Side-chain changes in a minibinder designed against a Flavobacterium NlpE N-terminal domain-containing protein

Target sequence: MKTLVALMAVACLASQEVKLEGKYRIEFEKKYQQQTYQITFQGDVYTKRWPDAVTSKGKIKYEKYTAILRKDMEEDPVEIDLRDVGKDTIHFSTRSKRDQSKVVNRGLLIRVK

Starting binder sequence: DEVRTFSRYVGEDPIISNGVVFYVDDDDRARIYIVVDGEVYPRSVPLEELLEPGDYVLFRFRFENGDEIRVYMWAFEDEDDDPAVQLRVVERR

Structure prediction before any mutation:
Amino acid sequence: MKTLVALMAVACLASQEVKLEGKYRIEFEKKYQQQTYQITFQGDVYTKRWPDAVTSKGKIKYEKYTAILRKDMEEDPVEIDLRDVGKDTIHFSTRSKRDQSKVVNRGLLIRVK
Amino acid sequence: DEVRTFSRYVGEDPIISNGVVFYVDDDDRARIYIVVDGEVYPRSVPLEELLEPGDYVLFRFRFENGDEIRVYMWAFEDEDDDPAVQLRVVERR
């Protein structure tokens, strides 16, 4: 009984799709001088909105543990830690397109009520 | 508006993307060339100016037909203390 219940719970958790949804403000680590923005996730689309009211949209690419935000191949990809989905704060890092071992910037997505 | 965000380290090959050429040269200057209808509009700024905390440089290009390109440019040191310049290009038609 306990073993079957535990195995079914593991199977259910493993089969669930993790999705980003909702509105967040970006908070970069202090080291990085970056223009802050808000980001909204809806379906498989993200929308960035900067303080000058300009917006940009792109598609979310989901991998096993990471969501990738990249409008085109010339941009450094933003990698969001899917293990944080459901929390009020979600970690992200921006990787260099030319050297994936380098982090260009990093910070937190902070949920906006 | 169309928005592009990208970065370059000192000495990386230039980005060439839809009328924008950008790189950081060996003399530590961030250089950008806006190419519109065969015309080239160069701008540059020293990296040390971009590394000042809390600052960014804004280059604004206004054209007779009402189109506008804004380039926000700033710099930071990555986790290995290598300087990089990042920019956000905003294009309004």
């Amino acid at each position: 009984m306990k073993t079957l219940v535990a195995l079914m719970a593991v199977a259910c958790l493993a089969s669930q799709e993790v999705k980003l949804e909702g509105k967040y403000r970006i908070e970069f680590e202090k080291k990085y001088q970056q223009q802050t923005y808000q980001i909204t996730f809806q379906g498989d689309v993200y929308t960035k909105r900067w303080p000058d009211a300009v917006t940009s949209k792109g598609k979310i690419k989901y991998e096993k543990y990471t969501a990738i935000l990249r409008k085109d191949m010339e941009e450094d990809p933003v990698e969001i830690d899917l293990r944080d989905v459901g929390k009020d704060t979600i970690h992200f890092s921006t990787r260099s397109k030319r050297d994936q071992s380098k982090v260009v910037n990093r910070g937190l997505l902070i949920r906006v009520k | 508006d169309e928005v592009r965000t990208f970065s370059r380290y000192v000495g990386e090959d230039p980005i060439i993307s839809n009328g924008v050429v950008f790189y950081v040269d060996d003399d530590d200057r961030a250089r950008i060339y806006i190419v519109v209808d065969g015309e080239v509009y160069p701008r540059s700024v020293p990296l040390e100016e971009l590394l000042e905390p809390g600052d960014y440089v804004l280059f604004r290009f206004r054209f007779e037909n009402g189109d506008e390109i804004r380039v926000y440019m700033w710099a930071f040191e990555d986790e290995d203390d290598d300087p990089a310049v990042q920019l956000r290009v905003v294009e309004r038609r």

The site on the target, an NlpE N-terminal domain-containing protein from Flavobacterium, combined hydrophobic strand residues (Trp50, Val54, Val104) with loops bearing acidic (Asp52, Glu75, Asp76) and basic (Lys97, Arg98, Lys102) side chains. The 93-residue binder met it mainly through strands 1, 7 and 8. All structures and binding effects described here were computed, not measured. Each step mutated the baseline, the best binder so far, which was initially the starting design.

The first step combined Thr5Tyr and Glu52Asn, and predicted binding was reduced. Thr5 in strand 1 and Glu52 in a loop had made backbone hydrogen bonds to target Glu75 and Gln33, respectively. The variant could not be placed reliably on the target, so the fate of these bonds was unknown, and the pair was dropped.

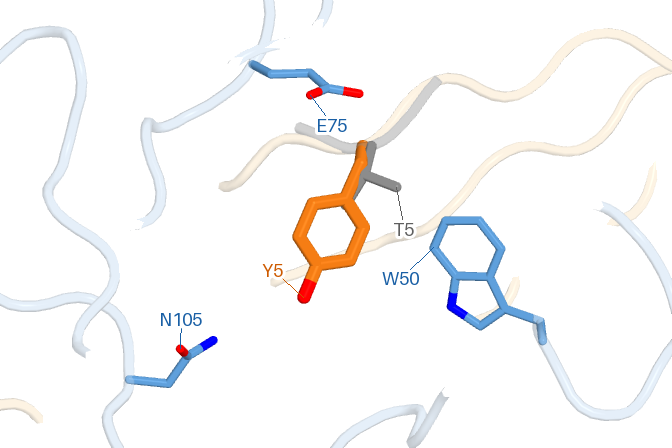
Binder Thr5Tyr, with the old side chain in gray, the new one in orange, and target Trp50, Glu75 and Asn105 in blue. The close-ups each come from a single predicted structure, whose polar contacts are dashed; the text goes by what most predictions agree on, which may be fewer bonds.

Asp13Tyr with Arg88Glu was predicted to destabilize the complex greatly. Loop residue Asp13 had only grazed target Arg98, whereas Arg88 in strand 8 had hydrogen-bonded to target Gln35, rested against target Trp50 and formed a salt bridge with target Asp52. No dependable arrangement emerged, but a carboxylate facing that aspartate would plausibly be repelled.

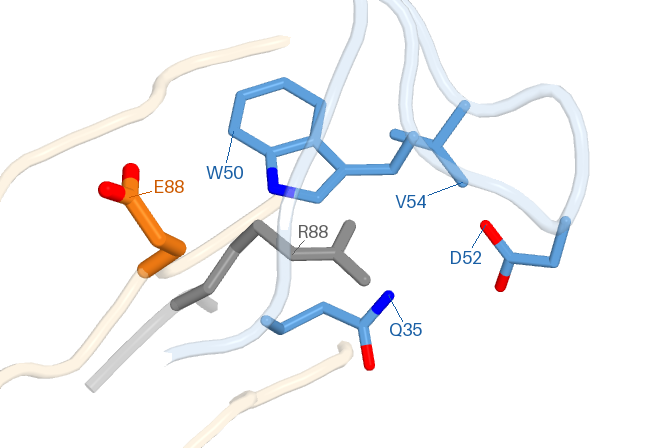
Binder Arg88Glu with target Gln35, Trp50, Asp52 and Val54.

With Tyr9Gln, Asn18Arg and Pro53Ser, predicted affinity decreased. Tyr9 in strand 1 had lain against target Lys102. In the binder's loops, Asn18 had lacked a lasting partner and Pro53 had merely brushed target Gln33. The variant's binding mode was uncertain, leaving the cause unresolved.

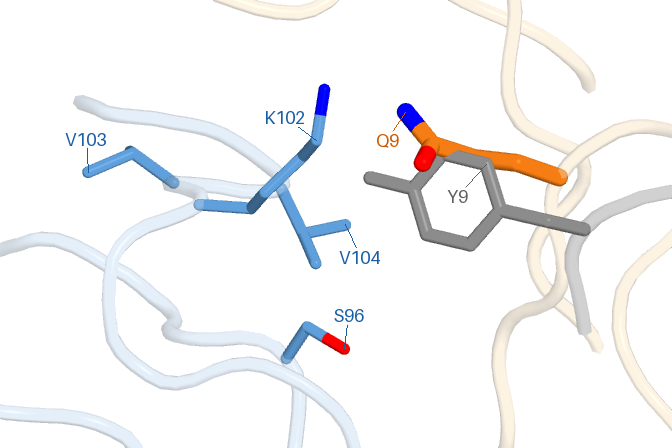
Binder Tyr9Gln with target Ser96, Lys102, Val103 and Val104.

The next step introduced Phe76His, Gln86Asn and Arg88Lys, and the modelled interaction became much weaker. Phe76 in strand 7 had packed against target Tyr32, Gln34 and Val104, while Gln86 in strand 8 had hydrogen-bonded to target Asn105. Histidine is more polar than phenylalanine, asparagine is shorter than glutamine, and lysine lacks arginine's flat guanidinium group. Any of these differences could have mattered, and no trustworthy complex was available to separate them.

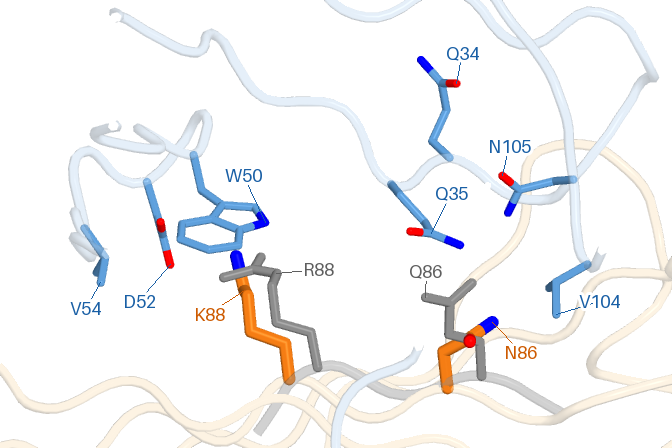
Binder Arg88Lys and Gln86Asn with target Gln35, Trp50, Asp52 and Asn105.

Phe76Leu, Ala84Val and Gln86Lys together were predicted to stabilize the complex and entered the baseline. Leu76 preserved hydrophobic contact with target Tyr32 and Val104, the latter just within reach of Val84 in strand 8. Lys86 traded the hydrogen bond to target Asn105 for a salt bridge with target Asp76, and binder Thr5 gained a hydrogen bond to target Glu75. A positive charge beside this acidic loop probably helped, although its effect was not isolated.

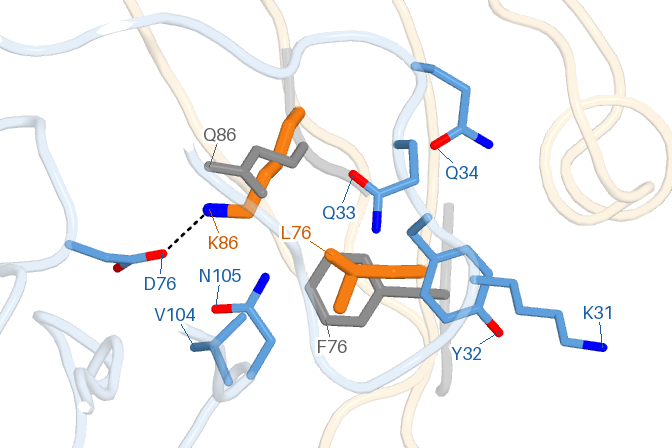
Binder Phe76Leu and Gln86Lys with target Tyr32, Asp76, Val104 and Asn105.

Predicted affinity decreased sharply with Phe6Gln, Asp55Asn and Glu79Lys. Phe6 in strand 1 had leaned on target Glu74, and loop residue Asp55 had scarcely met target Gln34. Glu79, also in a loop, had shared a backbone hydrogen bond with target Val103 and a salt bridge with target Arg106, despite lying near target Glu29. Reversing its charge would forfeit that bridge, a possible explanation that the poorly defined complex could not confirm.

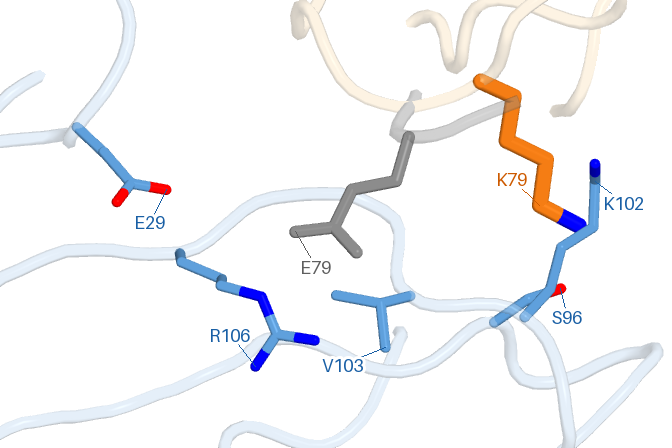
Binder Glu79Lys, superimposed on the earlier design's pose, with target Glu29, Val103 and Arg106.

Arg8Tyr and Asp55Thr improved predicted binding and were carried forward. Neither new side chain held a steady contact, but Arg8 in strand 1 had sat near target Lys97, so its replacement may have relieved repulsion. Next to it, binder Ser7 gained a main-chain hydrogen bond with target Glu74, and binder Tyr9 and Trp74 settled against target Ser96 and Gln34, respectively.

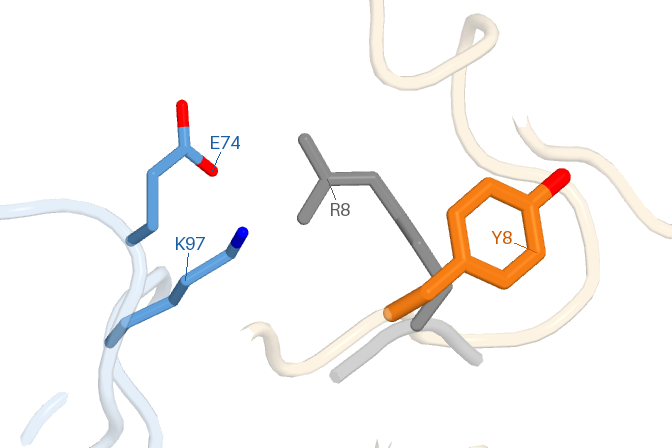
Binder Arg8Tyr with target Glu74 and Lys97.

Ser7Thr with Glu79Asn made the modelled interaction far weaker. Ser7 in strand 1 had hydrogen-bonded to target Asp76 and made backbone bonds with target Glu74 and Lys97. Threonine's extra methyl group might crowd this position, and neutral Asn79 could not form a salt bridge with target Arg106. Both explanations remained tentative because the variant found no convincing placement.

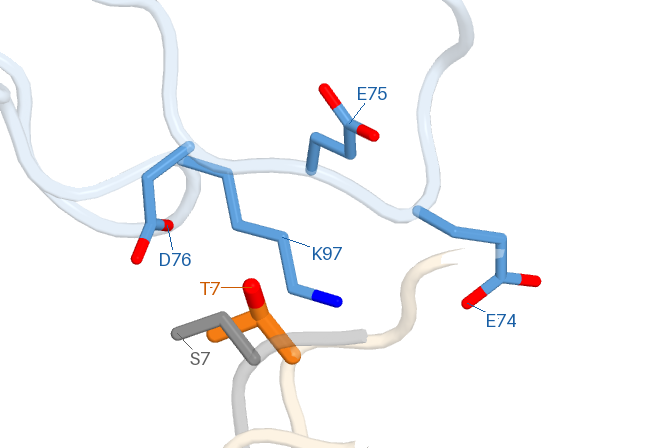
Binder Ser7Thr with target Glu74, Glu75, Asp76 and Lys97.

When Gly54Tyr, Tyr72Arg and Arg88Gln were combined, predicted binding was reduced. Loop residue Tyr54 engaged target Gln33 and Gln34, where glycine had made little contact. In strand 7, Arg72 replaced tyrosine's packing against target Gln35 with a hydrogen bond, and its hydrogen bond to target Asp52 with a salt bridge. Gln88 stayed against target Trp50 but lost arginine's polar links. The new contacts apparently did not repay those given up.

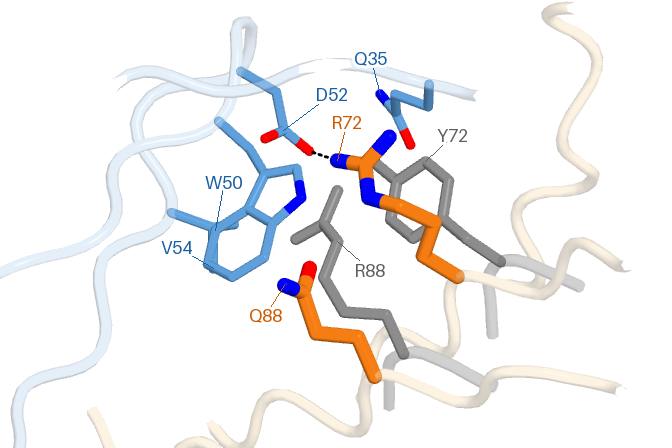
Binder Arg88Gln and Tyr72Arg with target Gln35, Trp50, Asp52 and Val54.

Tyr9Ser and Trp74Phe were predicted to destabilize the complex severely. Phe74 in strand 7 retained contact with target Gln34 and Gln35 and added target Phe28. The small Ser9, however, gave up tyrosine's packing against target Ser96 and Arg98, and binder Phe6 and Ser7 lost contacts with target Glu74. This suggested a loosening of strand 1, without excluding a cost at position 74.

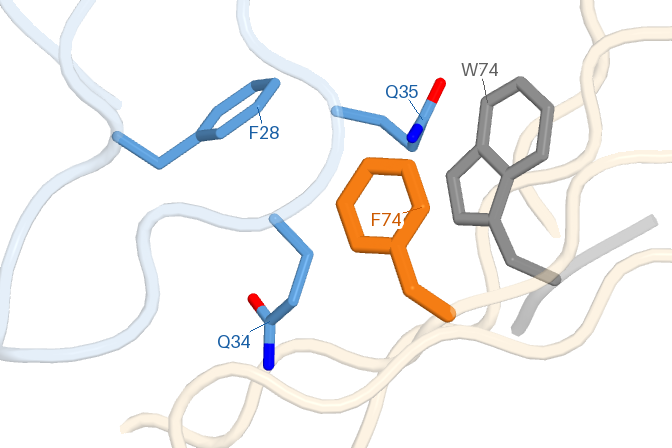
Binder Trp74Phe with target Phe28, Gln34 and Gln35.

With Tyr9Glu and Arg29Asp, predicted affinity increased, and the variant became the baseline. Glu9 kept contact with target Arg98, adding a salt bridge to it and a hydrogen bond to target Ser96, while binder Glu12 paired with target Lys97. An acid seemed to suit this basic loop despite nearby target Asp76. Position 29 in strand 4 had no regular partner before or after, though an indirect contribution remained possible.

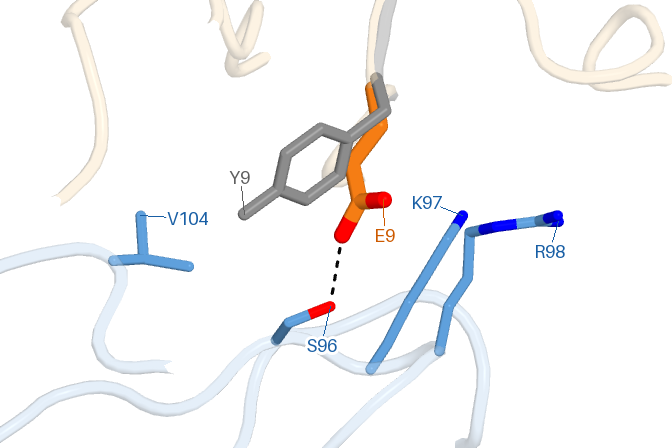
Binder Tyr9Glu with target Ser96, Lys97, Arg98 and Val104.

Thr5Leu with Ile32Val greatly reduced predicted binding. Like threonine, Leu5 lay against target Trp50 and Glu75, but it had no hydroxyl to hydrogen-bond with the glutamate. Binder Asp78 also parted from target Lys102. Since position 32 in strand 4 did not engage the target, the missing hydroxyl was the likelier cause.

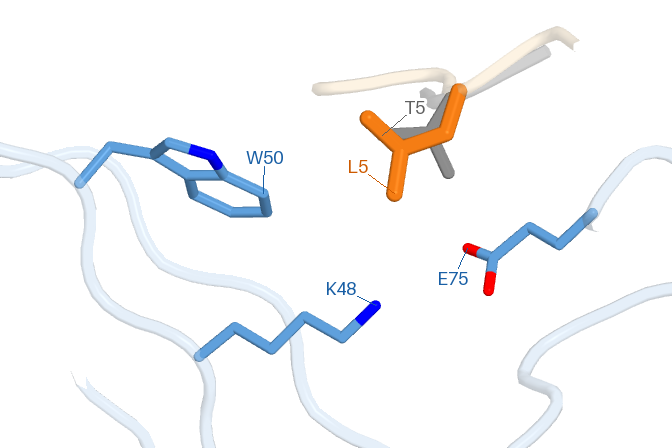
Binder Thr5Leu with target Lys48, Trp50 and Glu75.

Thr5Leu was then paired with Asp13Pro, and predicted affinity fell steeply. Leu5 again kept the packing without the hydrogen bond, while loop position 13 had no persistent contact in either form. Salt bridges from binder Glu9 to target Arg98 and binder Asp80 to target Lys102 also disappeared. Proline may have altered the loop, but the shared mutation pointed to position 5.

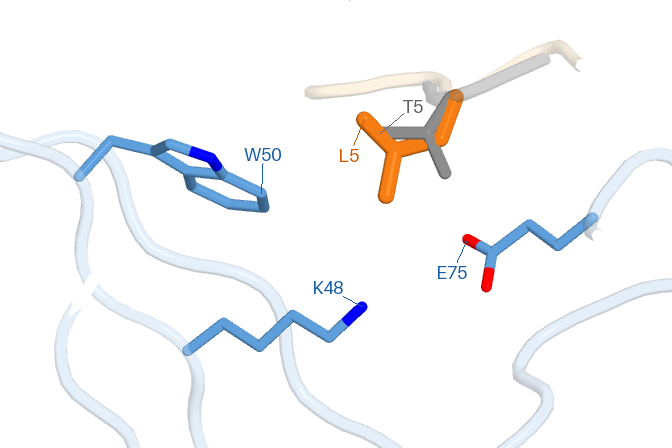
Target Lys48, Trp50 and Glu75 around binder Thr5Leu.

Glu77Pro and Arg88Tyr weakened the modelled interaction substantially. Glu77 had only skimmed target Lys31, Tyr32 and Val104, but proline lacks a backbone amide hydrogen and could have distorted strand 7. Tyrosine, for its part, could not reproduce arginine's salt bridge with target Asp52. The variant's position on the target was too uncertain to check either idea.

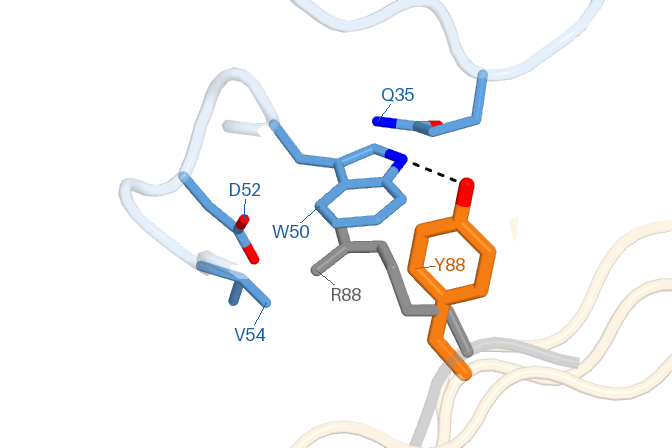
Binder Arg88Tyr with target Gln35, Trp50, Asp52 and Val54.

Arg70Met and Asp78Phe, both in strand 7, were predicted to destabilize the complex strongly. Met70 lost the salt bridge to target Asp52. Phe78 spread across target residues Val103 to Arg106 but surrendered the bridge to target Lys102, and binder Glu79 came away from target Val103. Added hydrophobic contact appeared a poor exchange for these interactions.

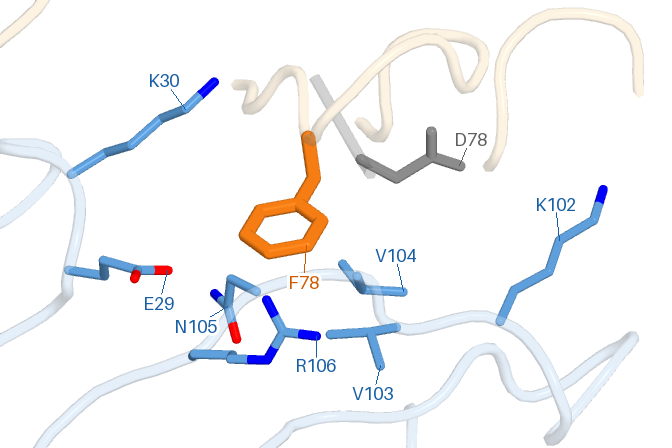
Binder Asp78Phe with target Lys102, Val103, Val104, Asn105 and Arg106.

In strand 8, Asp82Glu and Val90Tyr decreased predicted affinity. Tyr90 rested on target Val54, as valine had, and found no new partner. The longer Glu82 lost aspartate's salt bridge with target Lys102, and binder Asp80 lost its bridge to the same lysine, suggesting that geometry mattered as well as charge.

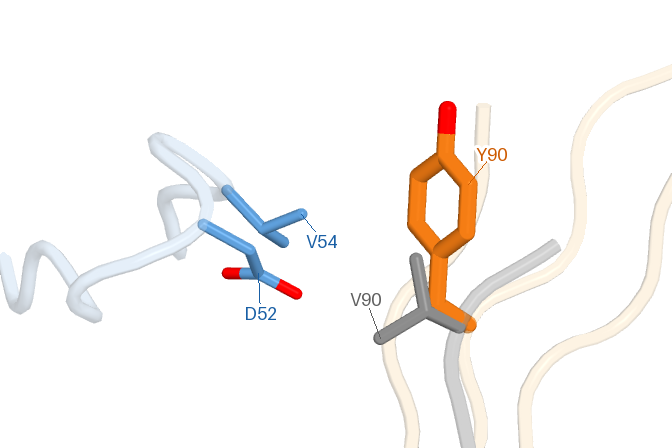
Binder Val90Tyr with target Asp52 and Val54.

Ile16Thr and Tyr33Val made the modelled interaction stronger and joined the baseline. These positions, in strands 2 and 4, had no sustained target contact before or after, so direct contacts did not explain the result. Elsewhere, binder Thr5 shifted its hydrogen bonding from target Glu75 to target Asp72, and binder Ser7 came to rest against target Glu75, perhaps reflecting an indirect adjustment of strand 1.

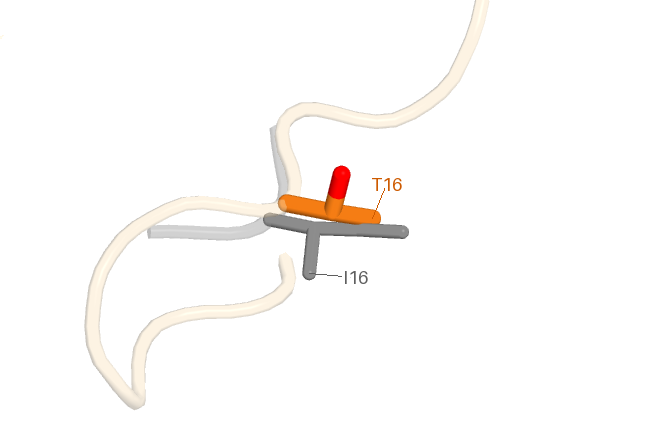
Binder Ile16Thr, with no target residue near enough to be drawn.

Thr5Leu with Arg62Thr lowered predicted affinity by a wide margin. Leu5 contacted target Trp50 and Glu75 but abandoned threonine's hydrogen bonds with target Asp72, and binder Ser7 no longer leaned on target Glu75. Position 62 in strand 6 had no stable target partner, which again implicated the leucine.

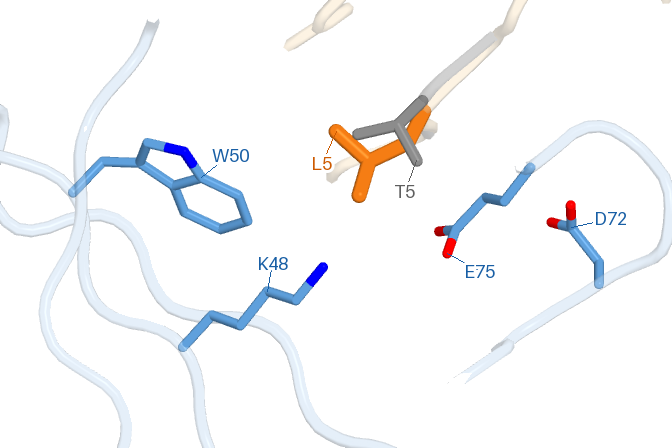
Binder Thr5Leu with target Lys48, Trp50, Asp72 and Glu75.

When Thr5Leu accompanied Asp67Asn, predicted binding was much reduced. Hydrogen bonding to target Asp72 was again lost, while position 67 in strand 7 held no consistent contact either way. Although Thr5Leu was never tested alone, its large predicted cost alongside different mutations suggested that this acidic target loop preferred a small hydrogen-bond donor.

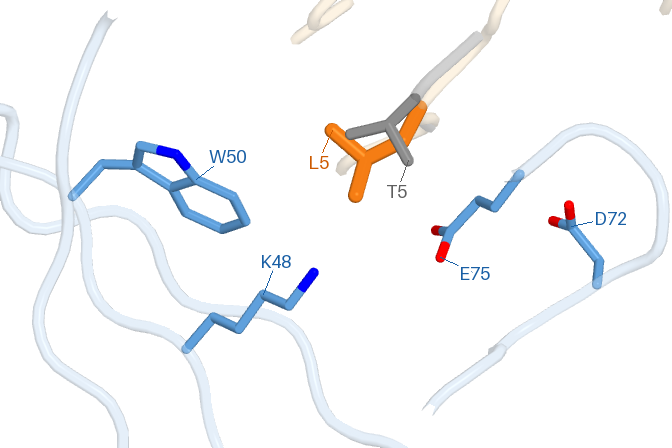
Target Lys48, Trp50, Asp72 and Glu75 around binder Thr5Leu.

The best design overall carried Arg8Tyr, Tyr9Glu, Ile16Thr, Arg29Asp, Tyr33Val, Asp55Thr, Phe76Leu, Ala84Val and Gln86Lys. Its predicted binding was greatly improved over the start, and its interface was modelled with confidence.

Final binder sequence: DEVRTFSYEVGEDPITSNGVVFYVDDDDDARIVIVVDGEVYPRSVPLEELLEPGTYVLFRFRFENGDEIRVYMWALEDEDDDPVVKLRVVERR

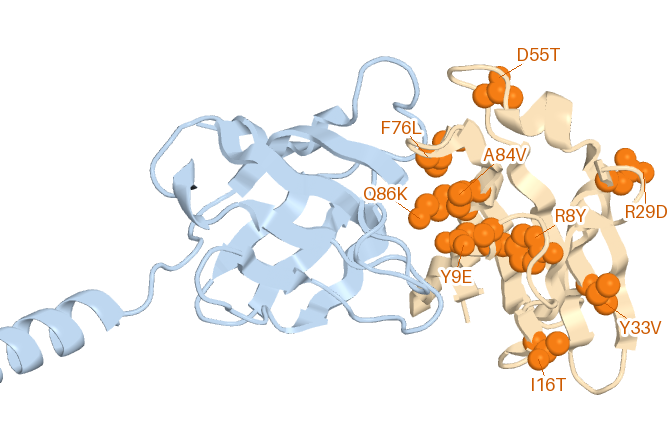
The whole final complex, with the target in pale blue, the binder in pale orange, and side chains that differ from the start as orange spheres.

The predictions favored a binder that matched the target's charges locally, although mutations always came in groups and individual preferences were therefore inferred. The target's acidic loop from Asp72 to Asp76 was best met by small hydroxyl side chains at binder positions 5 and 7 and a lysine at 86. The target's Ser96 to Arg98 segment suited glutamates at binder positions 9 and 12, with a neutral residue at 8. Binder Arg70, Tyr72 and Arg88 complemented target Asp52, and binder Glu79 paired with target Arg106. Packing came from binder Val3 and Val90 at the target's Trp50 and Val54 patch, binder Trp74 at target Gln34 and Gln35, and binder Leu76 at target Tyr32 and Val104.

The predictions disfavored binders that placed leucine or tyrosine at position 5, or that replaced Arg88, even with lysine. They also argued against glutamine or serine at binder position 9, and against removing the negative charges at 78 and 79. Added bulk or packing tended not to improve predicted binding when it came at the expense of an established hydrogen bond or salt bridge.